# Substitutions in a minibinder against an SseB family protein

The target is an SseB family protein from Microbacteriaceae, possibly a single domain of it.

Target sequence: MTDQPADSAQPATREPSADTLAELHRLNDVCRAEPGNIDAQIALWQAVARLKMWVCINRGTAEAPRPYMISGERGPILCIFSNGEQATETAHSSGLVPATEPVPLFAVPLPEALDWAMSFGEYGVVGVTIDYPRIGAWSPLPNLAQLK

Starting binder sequence: GKIYIPPFYGAESEEEIEKQLKERLRYAKRKGYDFKNLVFYPPGEKLYEKFKKLFEELKKEVLNE

Backbone model:
């Protein structure tokens, strides 16, 4: 057998550049201004998939993390964040964690995050939303397959 | 590959859902998307059949414009 190296938890603290965050907001603005523009929606989610990590608010334990999800009319929607600051802001403003306390987070690296997120379809999750509510754009879960 | 098309925002009326889906289908026609690859993504179990039927009728309507 092997001593398989337990390649470890990513040191996952690379923040996206200001230019990367600005591009997400620009693409979101195009999507909002042109709701029928399928290409803009694809471009937005391609940019989301180019992030190094997807950050999530942890509603489980450190040993068994569970991502925060919101209840949509269609079923649960997985909340992912471009950075820890956005995730923290949402957790505090939504009342999930008192504003005086640190927010437990975890991150999933790309590209693995795509299959990870899609695996929640088995549990009835219908979509993913980015930086909710500041951006709040969402994708049907099966559309993530085209980002791989 | 397939592109799954949800309704925009919460469904407030059938007329508004129809309008939003038509805008997206007209866009898709202009850009040369193959309508066979556009798949309605249901908002929930009980709404699936109604909106699936609506989406397929809208495809026929938009293709005939």
């Amino acid at each position: 057998m092997t001593d398989q190296p337990a390649d470890s938890a990513q040191p996952a603290t690379r923040e996206p550049s200001a230019d990367t965050l600005a591009e997400l907001h620009r693409l979101n603005d195009v999507c909002r201004a042109e709701p029928g523009n399928i290409d803009a929606q694809i471009a937005l989610w391609q940019a989301v998939a180019r992030l190094k990590m997807w950050v999530c608010i942890n509603r489980g334990t450190a040993e068994a993390p569970r991502p925060y999800m919101i209840s949509g009319e269609r079923g649960p929607i997985l909340c992912i964040f471009s950075n820890g600051e956005q995730a923290t802001e949402t957790a505090h403003s939504s009342g999930l964690v008192p504003a005086t306390e640190p927010v437990p987070l975890f991150a999933v690296p790309l590209p693995e995050a795509l299959d990870w997120a899609m695996s929640f379809g088995e549990y009835g999750v219908v979509g993913v939303t980015i930086d909710y509510p500041r951006i709040g754009a969402w994708s049907p879960l099966p559309n993530l397959a085209q980002l791989k | 590959g397939k592109i799954y098309i949800p309704p925009f925002y919460g469904a407030e009326s059938e007329e508004e859902i129809e309008k939003q889906l038509k805008e997206r289908l007209r866009y898709a026609k202009r850009k040369g998307y193959d309508f066979k690859n556009l798949v309605f993504y249901p908002p929930g179990e009980k709404l699936y059949e109604k909106f699936k039927k609506l989406f397929e009728e809208l495809k026929k309507e938009v293709l005939n414009e």

Every structure and binding effect described here is computed, not measured.

## P6F and Y41F

The binder's loop residue Pro6 packs on the target's Trp138 and Pro140. Its Tyr41, also in a loop, lies against the target's Val126, Pro140 and Pro142 and hydrogen-bonds to the Val126 backbone. Does phenylalanine at both positions help or harm predicted binding?

It harms, and the starting sequence remains the working design. No reliable bound structure emerges. Phe6 may be too bulky, or the Tyr41 hydroxyl may be missed.

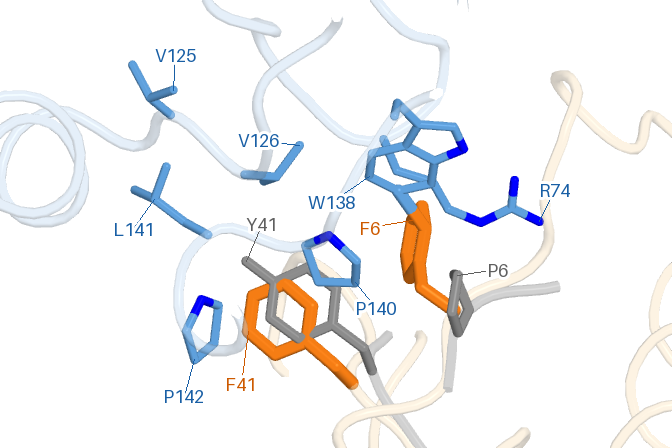
P6F and Y41F near the target's Val126, Trp138, Pro140 and Pro142, with old side chains gray, new ones orange and target residues blue. Only one of the repeated predictions is pictured each time, with dashes for its possible hydrogen bonds; the discussion ignores those that don't recur across predictions.

## I3L and R24I

Ile3, in the binder's first strand, grazes the target's Ile38, Asn143 and Gln146. Arg24, in its first helix, rests on the target's Gly36 and Ile38. Do I3L and R24I leave predicted binding better or worse than the working design's?

Better, and both are carried forward. Leu3 now also brushes the target's Ile42, while Ile24 keeps the arginine's partners. A nonpolar side chain may suit that uncharged patch, though either substitution could be responsible.

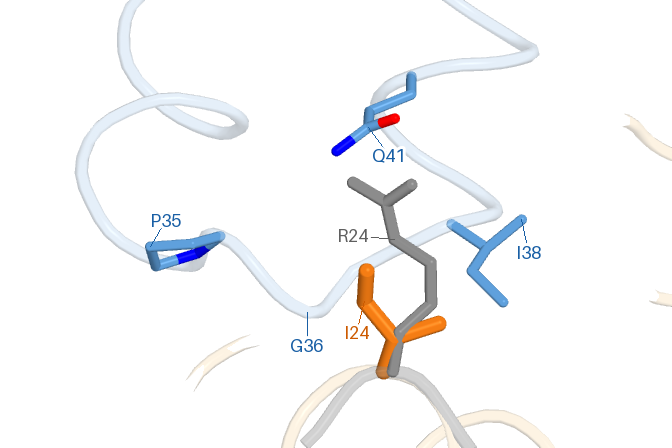
R24I beside the target's Pro35, Gly36, Ile38 and Gln41.

## E18K and Y33W

Glu18, in the binder's first helix, has no lasting target contact, while its loop residue Tyr33 hydrogen-bonds to the target's Asp39. Is binding expected to get worse or better with E18K and Y33W?

Worse, most likely, so neither is kept. Trp33 trades the hydrogen bond for packing on the target's Ile38 and Ile42, and the binder's Leu3 settles onto Ile42. Lys18 makes no steady contact. The lost bond or the charge reversal may outweigh the added packing.

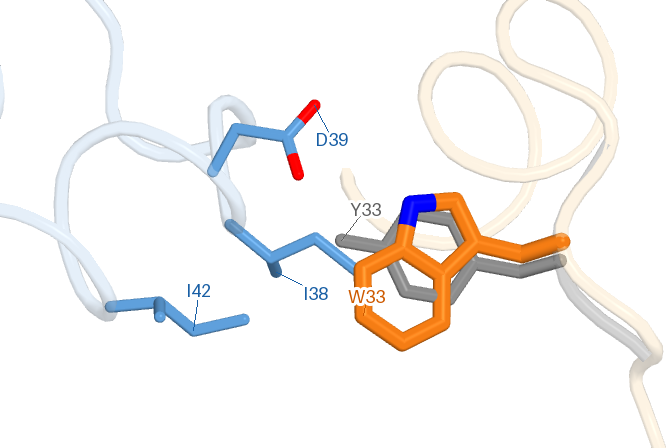
Y33W with the target's Ile38, Asp39 and Ile42.

## E23M, Y33W and E49K

Y33W again replaces the tyrosine bonded to the target's Asp39. The binder's Glu23, in the first helix, only skims the target's Pro35 and Gly36, and its Glu49, in the second, has no steady partner. Which better describes this variant in the model, a stronger binder or a weaker one?

A weaker one, and the working design stands. Met23 packs on Pro35, and Lys49 stays clear of the target. Trp33 again reaches the target's Ile38 and Ile42 without bonding to Asp39, so extra nonpolar contact seems insufficient in itself.

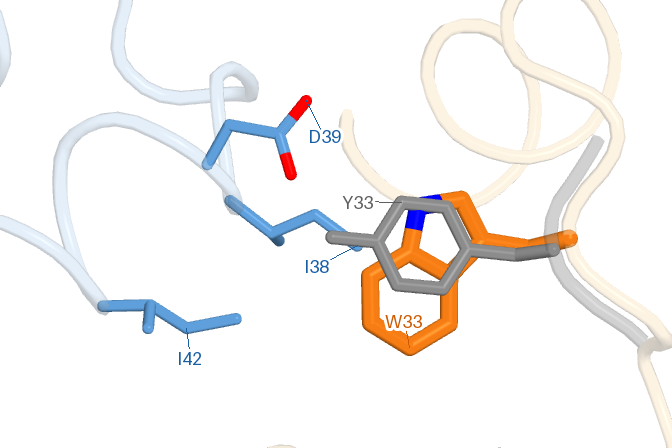
Y33W among the target's Ile38, Asp39 and Ile42.

## I5M and E23K

Ile5, in the binder's first strand, has no consistent target contact, and its Glu23 lightly touches the target's Pro35 and Gly36. Do I5M and E23K help or harm modelled binding?

They harm, and are dropped. Met5 gains packing on the target's Ile38, but Lys23 loses touch with the target. A charged tip probably offers little to proline and glycine, though that hardly explains the decline, since glutamate is charged too.

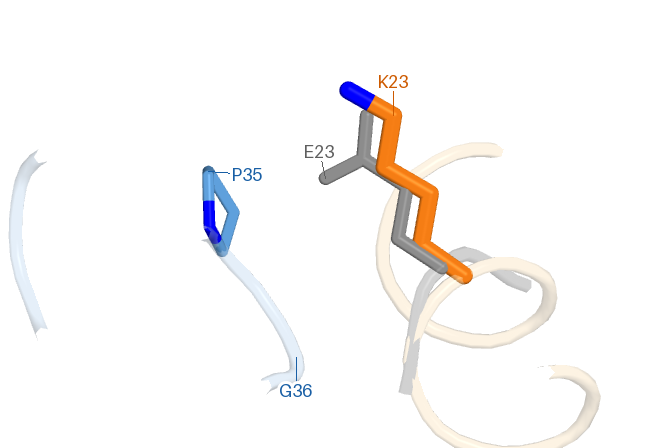
E23K near the target's Pro35 and Gly36.

## K2E and Y27L

The binder's loop residue Lys2 makes a backbone hydrogen bond to the target's Gln146. Tyr27, in its first helix, covers the target from Gly36 through Asp39 and hydrogen-bonds to Asn37 and Asp39. Do K2E and Y27L leave predicted binding better or worse?

Much worse, and neither is kept. The model cannot place this variant with confidence. Glutamate could still make a backbone bond, so suspicion falls on Leu27, which lacks both ring and hydroxyl, though the charge reversal may contribute.

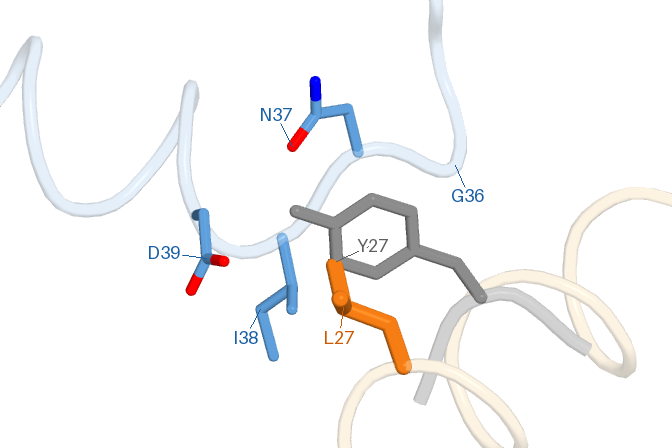
Y27L against the target's Gly36, Asn37, Ile38 and Asp39.

## Y27W and K36R

Now the binder's Tyr27, bonded to the target's Asn37 and Asp39, becomes tryptophan. Its Lys36, a loop residue without a steady partner, becomes arginine. Is binding expected to get worse or better?

Worse, most likely, so the working design stays. Trp27 packs on the target's Gly36 through Ile38 and bonds to Asp39, but loses the Asn37 bond. Arg36 finds no partner. The indole NH seems only a partial substitute for a hydroxyl, which can both donate and accept hydrogen bonds.

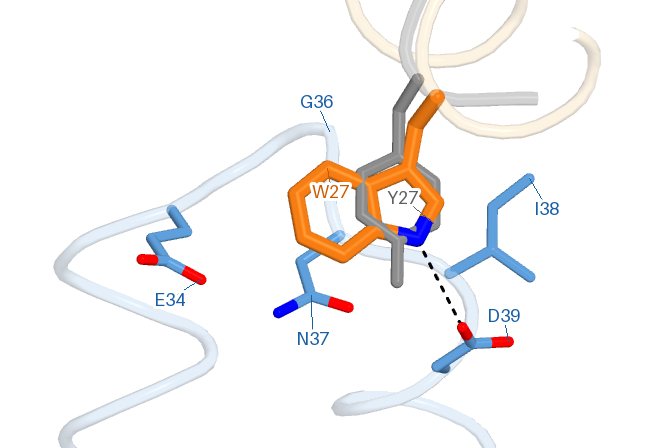
Y27W with the target's Glu34 and Gly36 through Asp39.

## Y4M, Y27E and Y33M

Tyr4, in the binder's first strand, packs on the target's Pro140, Pro142 and Asn143, with a backbone hydrogen bond to Asn143. The binder's Tyr27 covers the target's Gly36 through Asp39, and its Tyr33 bonds to Asp39. Does replacing them all give a stronger predicted binder or a weaker one?

A far weaker one, which is discarded. No dependable complex is predicted. The aromatic surfaces are gone, and Glu27 would bring negative charge close to Asp39, but these possible costs cannot be separated.

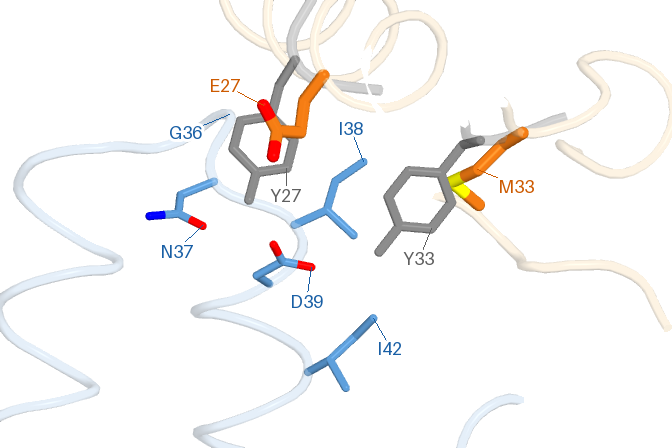
Y27E and Y33M near the target's Gly36 through Asp39 and Ile42.

## L3Q and L47Y

The binder's Leu3 brushes the target's Ile38, Ile42, Asn143 and Gln146, while its loop residue Leu47 grazes the target's Glu73 and Arg74. Do L3Q and L47Y help or harm computed binding?

They harm it greatly and are not kept. Gln3 makes a backbone hydrogen bond to Gln146, and Tyr47 has no steady contact. The binder's Arg30 gains a salt bridge to the target's Glu34, but its Tyr4 stops packing on the target's Asn143, and its Tyr41 on Val126. A polar side chain beside the target's isoleucines may unsettle the fit.

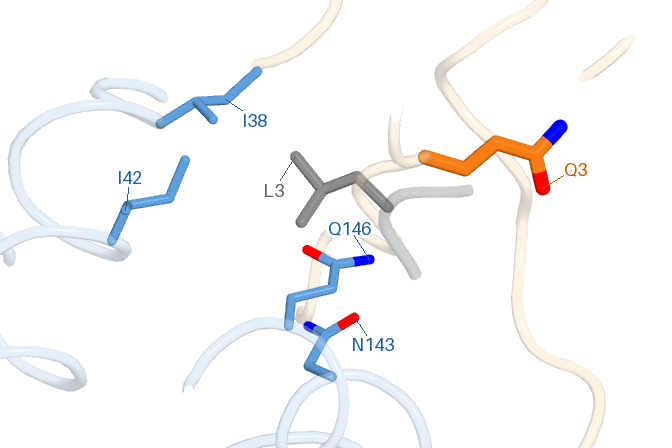
L3Q beside the target's Ile38, Ile42, Asn143 and Gln146.

## Y41A and P43R

The binder's Tyr41 bonds to the target's Val126 backbone and packs on Val126, Pro140 and Pro142. Pro43, in the same binder loop, leans on the target's Arg74. Do Y41A and P43R leave predicted binding better or worse?

Worse, so the working design is unchanged. Ala41 reaches only Pro140. Arg43 packs on Arg74 and Val126 and bonds to the Arg74 backbone, which apparently does not repay the loss of the tyrosine.

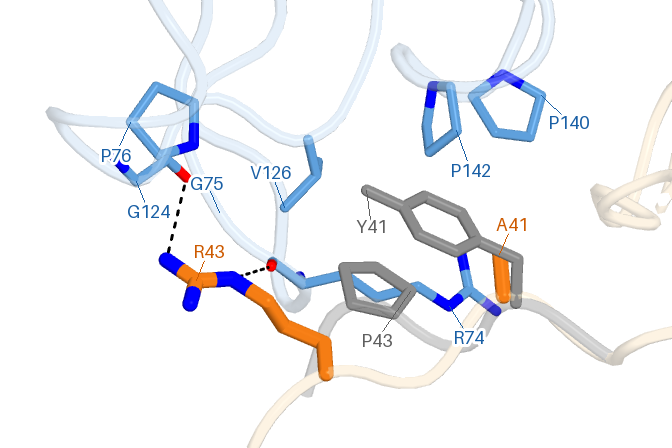
Y41A and P43R near the target's Arg74, Val126, Pro140 and Pro142.

## Y4L and Y27F

The binder's Tyr4 lies on the target's Pro140, Pro142 and Asn143, and its Tyr27 hydrogen-bonds to the target's Asn37 and Asp39. Is binding expected to get worse or better with Y4L and Y27F?

Worse, most likely, and both are dropped. Leu4 keeps the tyrosine's partners and backbone bond. Phe27 preserves the packing but loses the hydrogen bonds, while the binder's Lys31 forms a salt bridge to Asp39. This suggests the hydroxyl matters, though leucine may also cover the prolines less well.

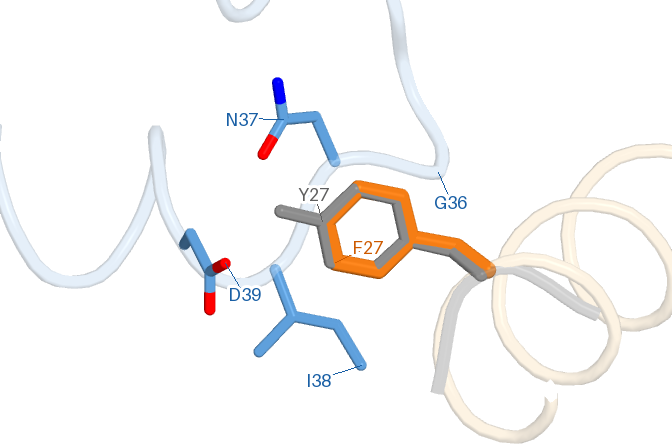
Y27F against the target's Gly36, Asn37, Ile38 and Asp39.

## Y4H, A28D and P42Q

Tyr4, which rests on the target's Pro140, Pro142 and Asn143, now becomes histidine. The binder's Ala28, in the first helix, grazes the target's Ile38, and its loop residue Pro42 grazes the target's Arg74. Is this variant modelled as a stronger binder or a weaker one?

A much weaker one, and it is set aside. Its placement is uncertain. Each substitution adds polarity, and a charged Asp28 beside Ile38 could be especially costly.

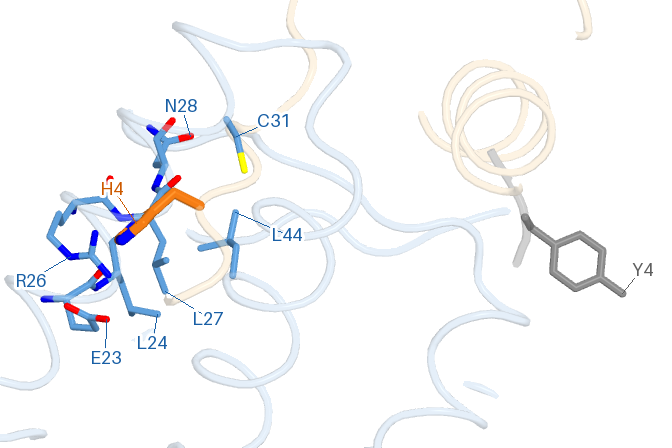
Y4H, with the variant laid onto the earlier design's pose, and the target's Glu23, Leu24, Arg26, Leu27, Asn28, Cys31 and Leu44.

## E23M, Y33W and K52E

The binder's Glu23 skims the target's Pro35 and Gly36, and its Tyr33 bonds to the target's Asp39. Lys52, in the binder's second helix, has no steady target contact. Do E23M, Y33W and K52E help or harm predicted binding?

They help greatly, and all three enter the working design. Met23 packs on Pro35 and Gly36. Trp33 packs on the target's Ile38, Asp39 and Ile42, and this time keeps the Asp39 bond. The binder's Leu3 packs on Ile42 and its Arg30 pairs with the target's Glu34, although its Ile24 leaves Ile38.

The earlier variant with E23M and Y33W differs only in carrying E49K instead of K52E. Neither position holds a target contact, so contacts cannot say why that matters. Charge may act indirectly on the fold or its placement.

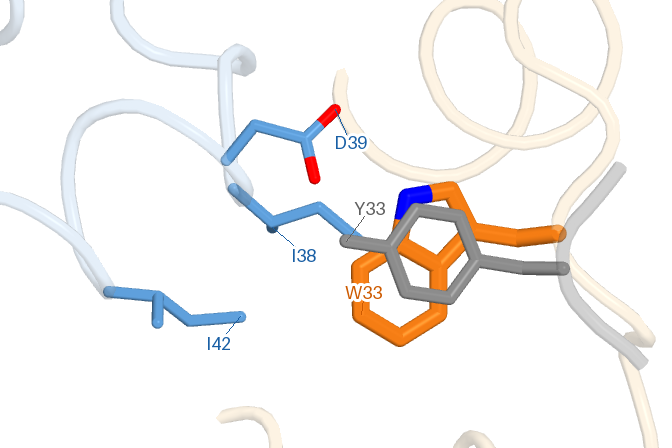
Y33W beside the target's Ile38, Asp39 and Ile42.

## F8Q and Y27N

The binder's loop residue Phe8 packs on the target's Pro35. Its Tyr27 now spans the target's Glu34 and Gly36 through Asp39, still bonding to Asn37 and Asp39. Do F8Q and Y27N leave predicted binding better or worse?

Far worse, and neither is kept. Gln8 merely brushes the target's Gln41. Asn27 packs only on Gly36 and bonds to the Ile38 backbone, and the binder's Trp33 stops packing on Asp39. These amides probably cannot replace the broad rings.

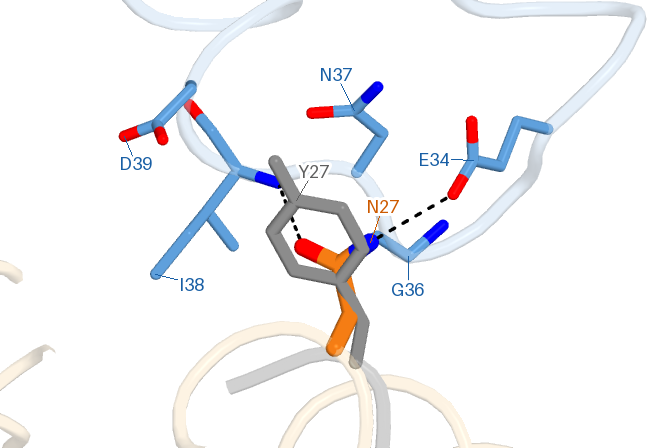
Y27N with the target's Glu34 and Gly36 through Asp39.

## P6S, Y9L and Y27L

The binder's Pro6 sits on the target's Trp138 and Pro140, and its loop residue Tyr9 grazes the target's Glu73, Ile77 and Trp138. Its Tyr27 covers and bonds to the target's Asn37 and Asp39. Is binding expected to get worse or better with P6S, Y9L and Y27L?

Much worse, most likely, so the working design holds. Ser6 and Leu9 pack only on Trp138, and Leu27 on Asn37 and Ile38, without hydrogen bonds. The binder's Ile24 and Lys31 gain contacts, but its Leu3, Pro7 and Met23 lose packing, suggesting a shifted interface.

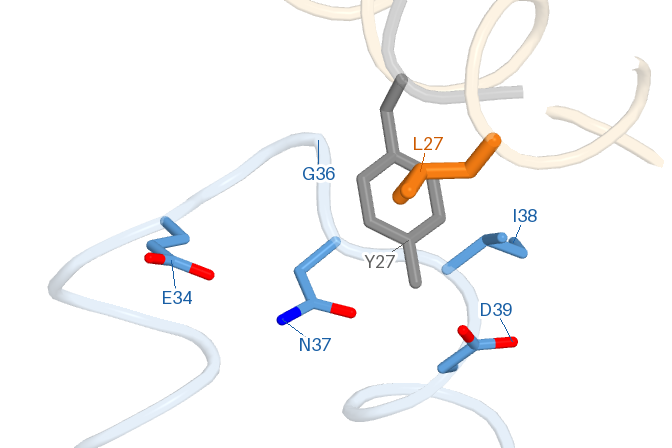
Y27L near the target's Glu34 and Gly36 through Asp39.

## L3V and I5F

In the binder's first strand, Leu3 packs on the target's Ile38 and Ile42, while Ile5 lightly touches Ile38. Do L3V and I5F give a stronger predicted binder or a weaker one?

A far weaker one, and it is not kept. The model finds no trustworthy arrangement. Valine may fall short of the isoleucines, or phenylalanine may crowd the strand.

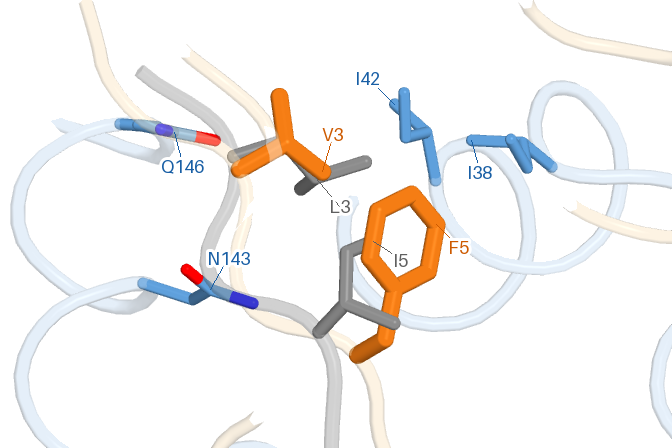
L3V and I5F near the target's Ile38, Ile42, Asn143 and Gln146.

## What this target wants from a binder

The best design carries I3L, E23M, R24I, Y33W and K52E. It is predicted to bind far better than the start, with a confidently modelled interface.

Final sequence: GKLYIPPFYGAESEEEIEKQLKMILRYAKRKGWDFKNLVFYPPGEKLYEKFEKLFEELKKEVLNE

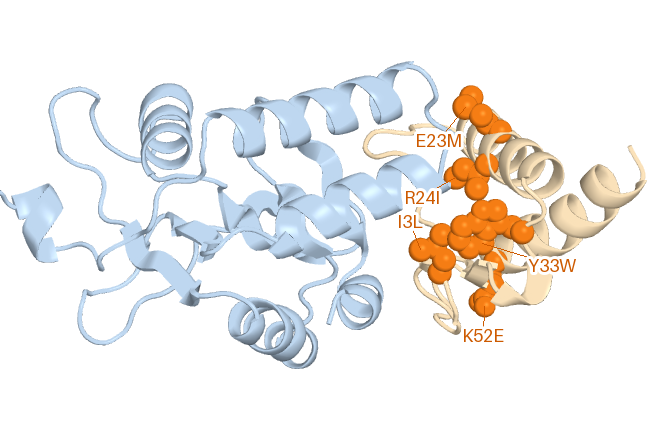
The whole final complex, with the target pale blue, the binder pale orange and side chains that differ from the start as orange spheres.

No substitution was tested alone, so these preferences are inferences. Along the target's Glu34 through Ile42, the predictions favor tyrosine at binder position 27, its ring packed and its hydroxyl bonded to Asn37 and Asp39. Every variant replacing it fares worse, the aromatic ones less severely. Around it they favor nonpolar Leu3, Phe8 and Met23, with Arg30 opposite the target's Glu34. Trp33 is favored only in the variant where it both covers the target's isoleucines and bonds to Asp39.

On the target's Val126, Trp138, Pro140 and Pro142, the predictions favor keeping the binder's rings: Tyr4, Pro6 and Tyr41. Backbone bonds from binder positions 2 and 4 reach the target's Gln146 and Asn143, while the binder's Pro7, Pro42 and Tyr48 rest on the target's Arg74.

The predictions disfavor variants that shrink these rings, strip the hydroxyl from binder Tyr27 or Tyr41, put polar side chains beside the target's Ile38, or turn the binder's helical glutamates into lysines.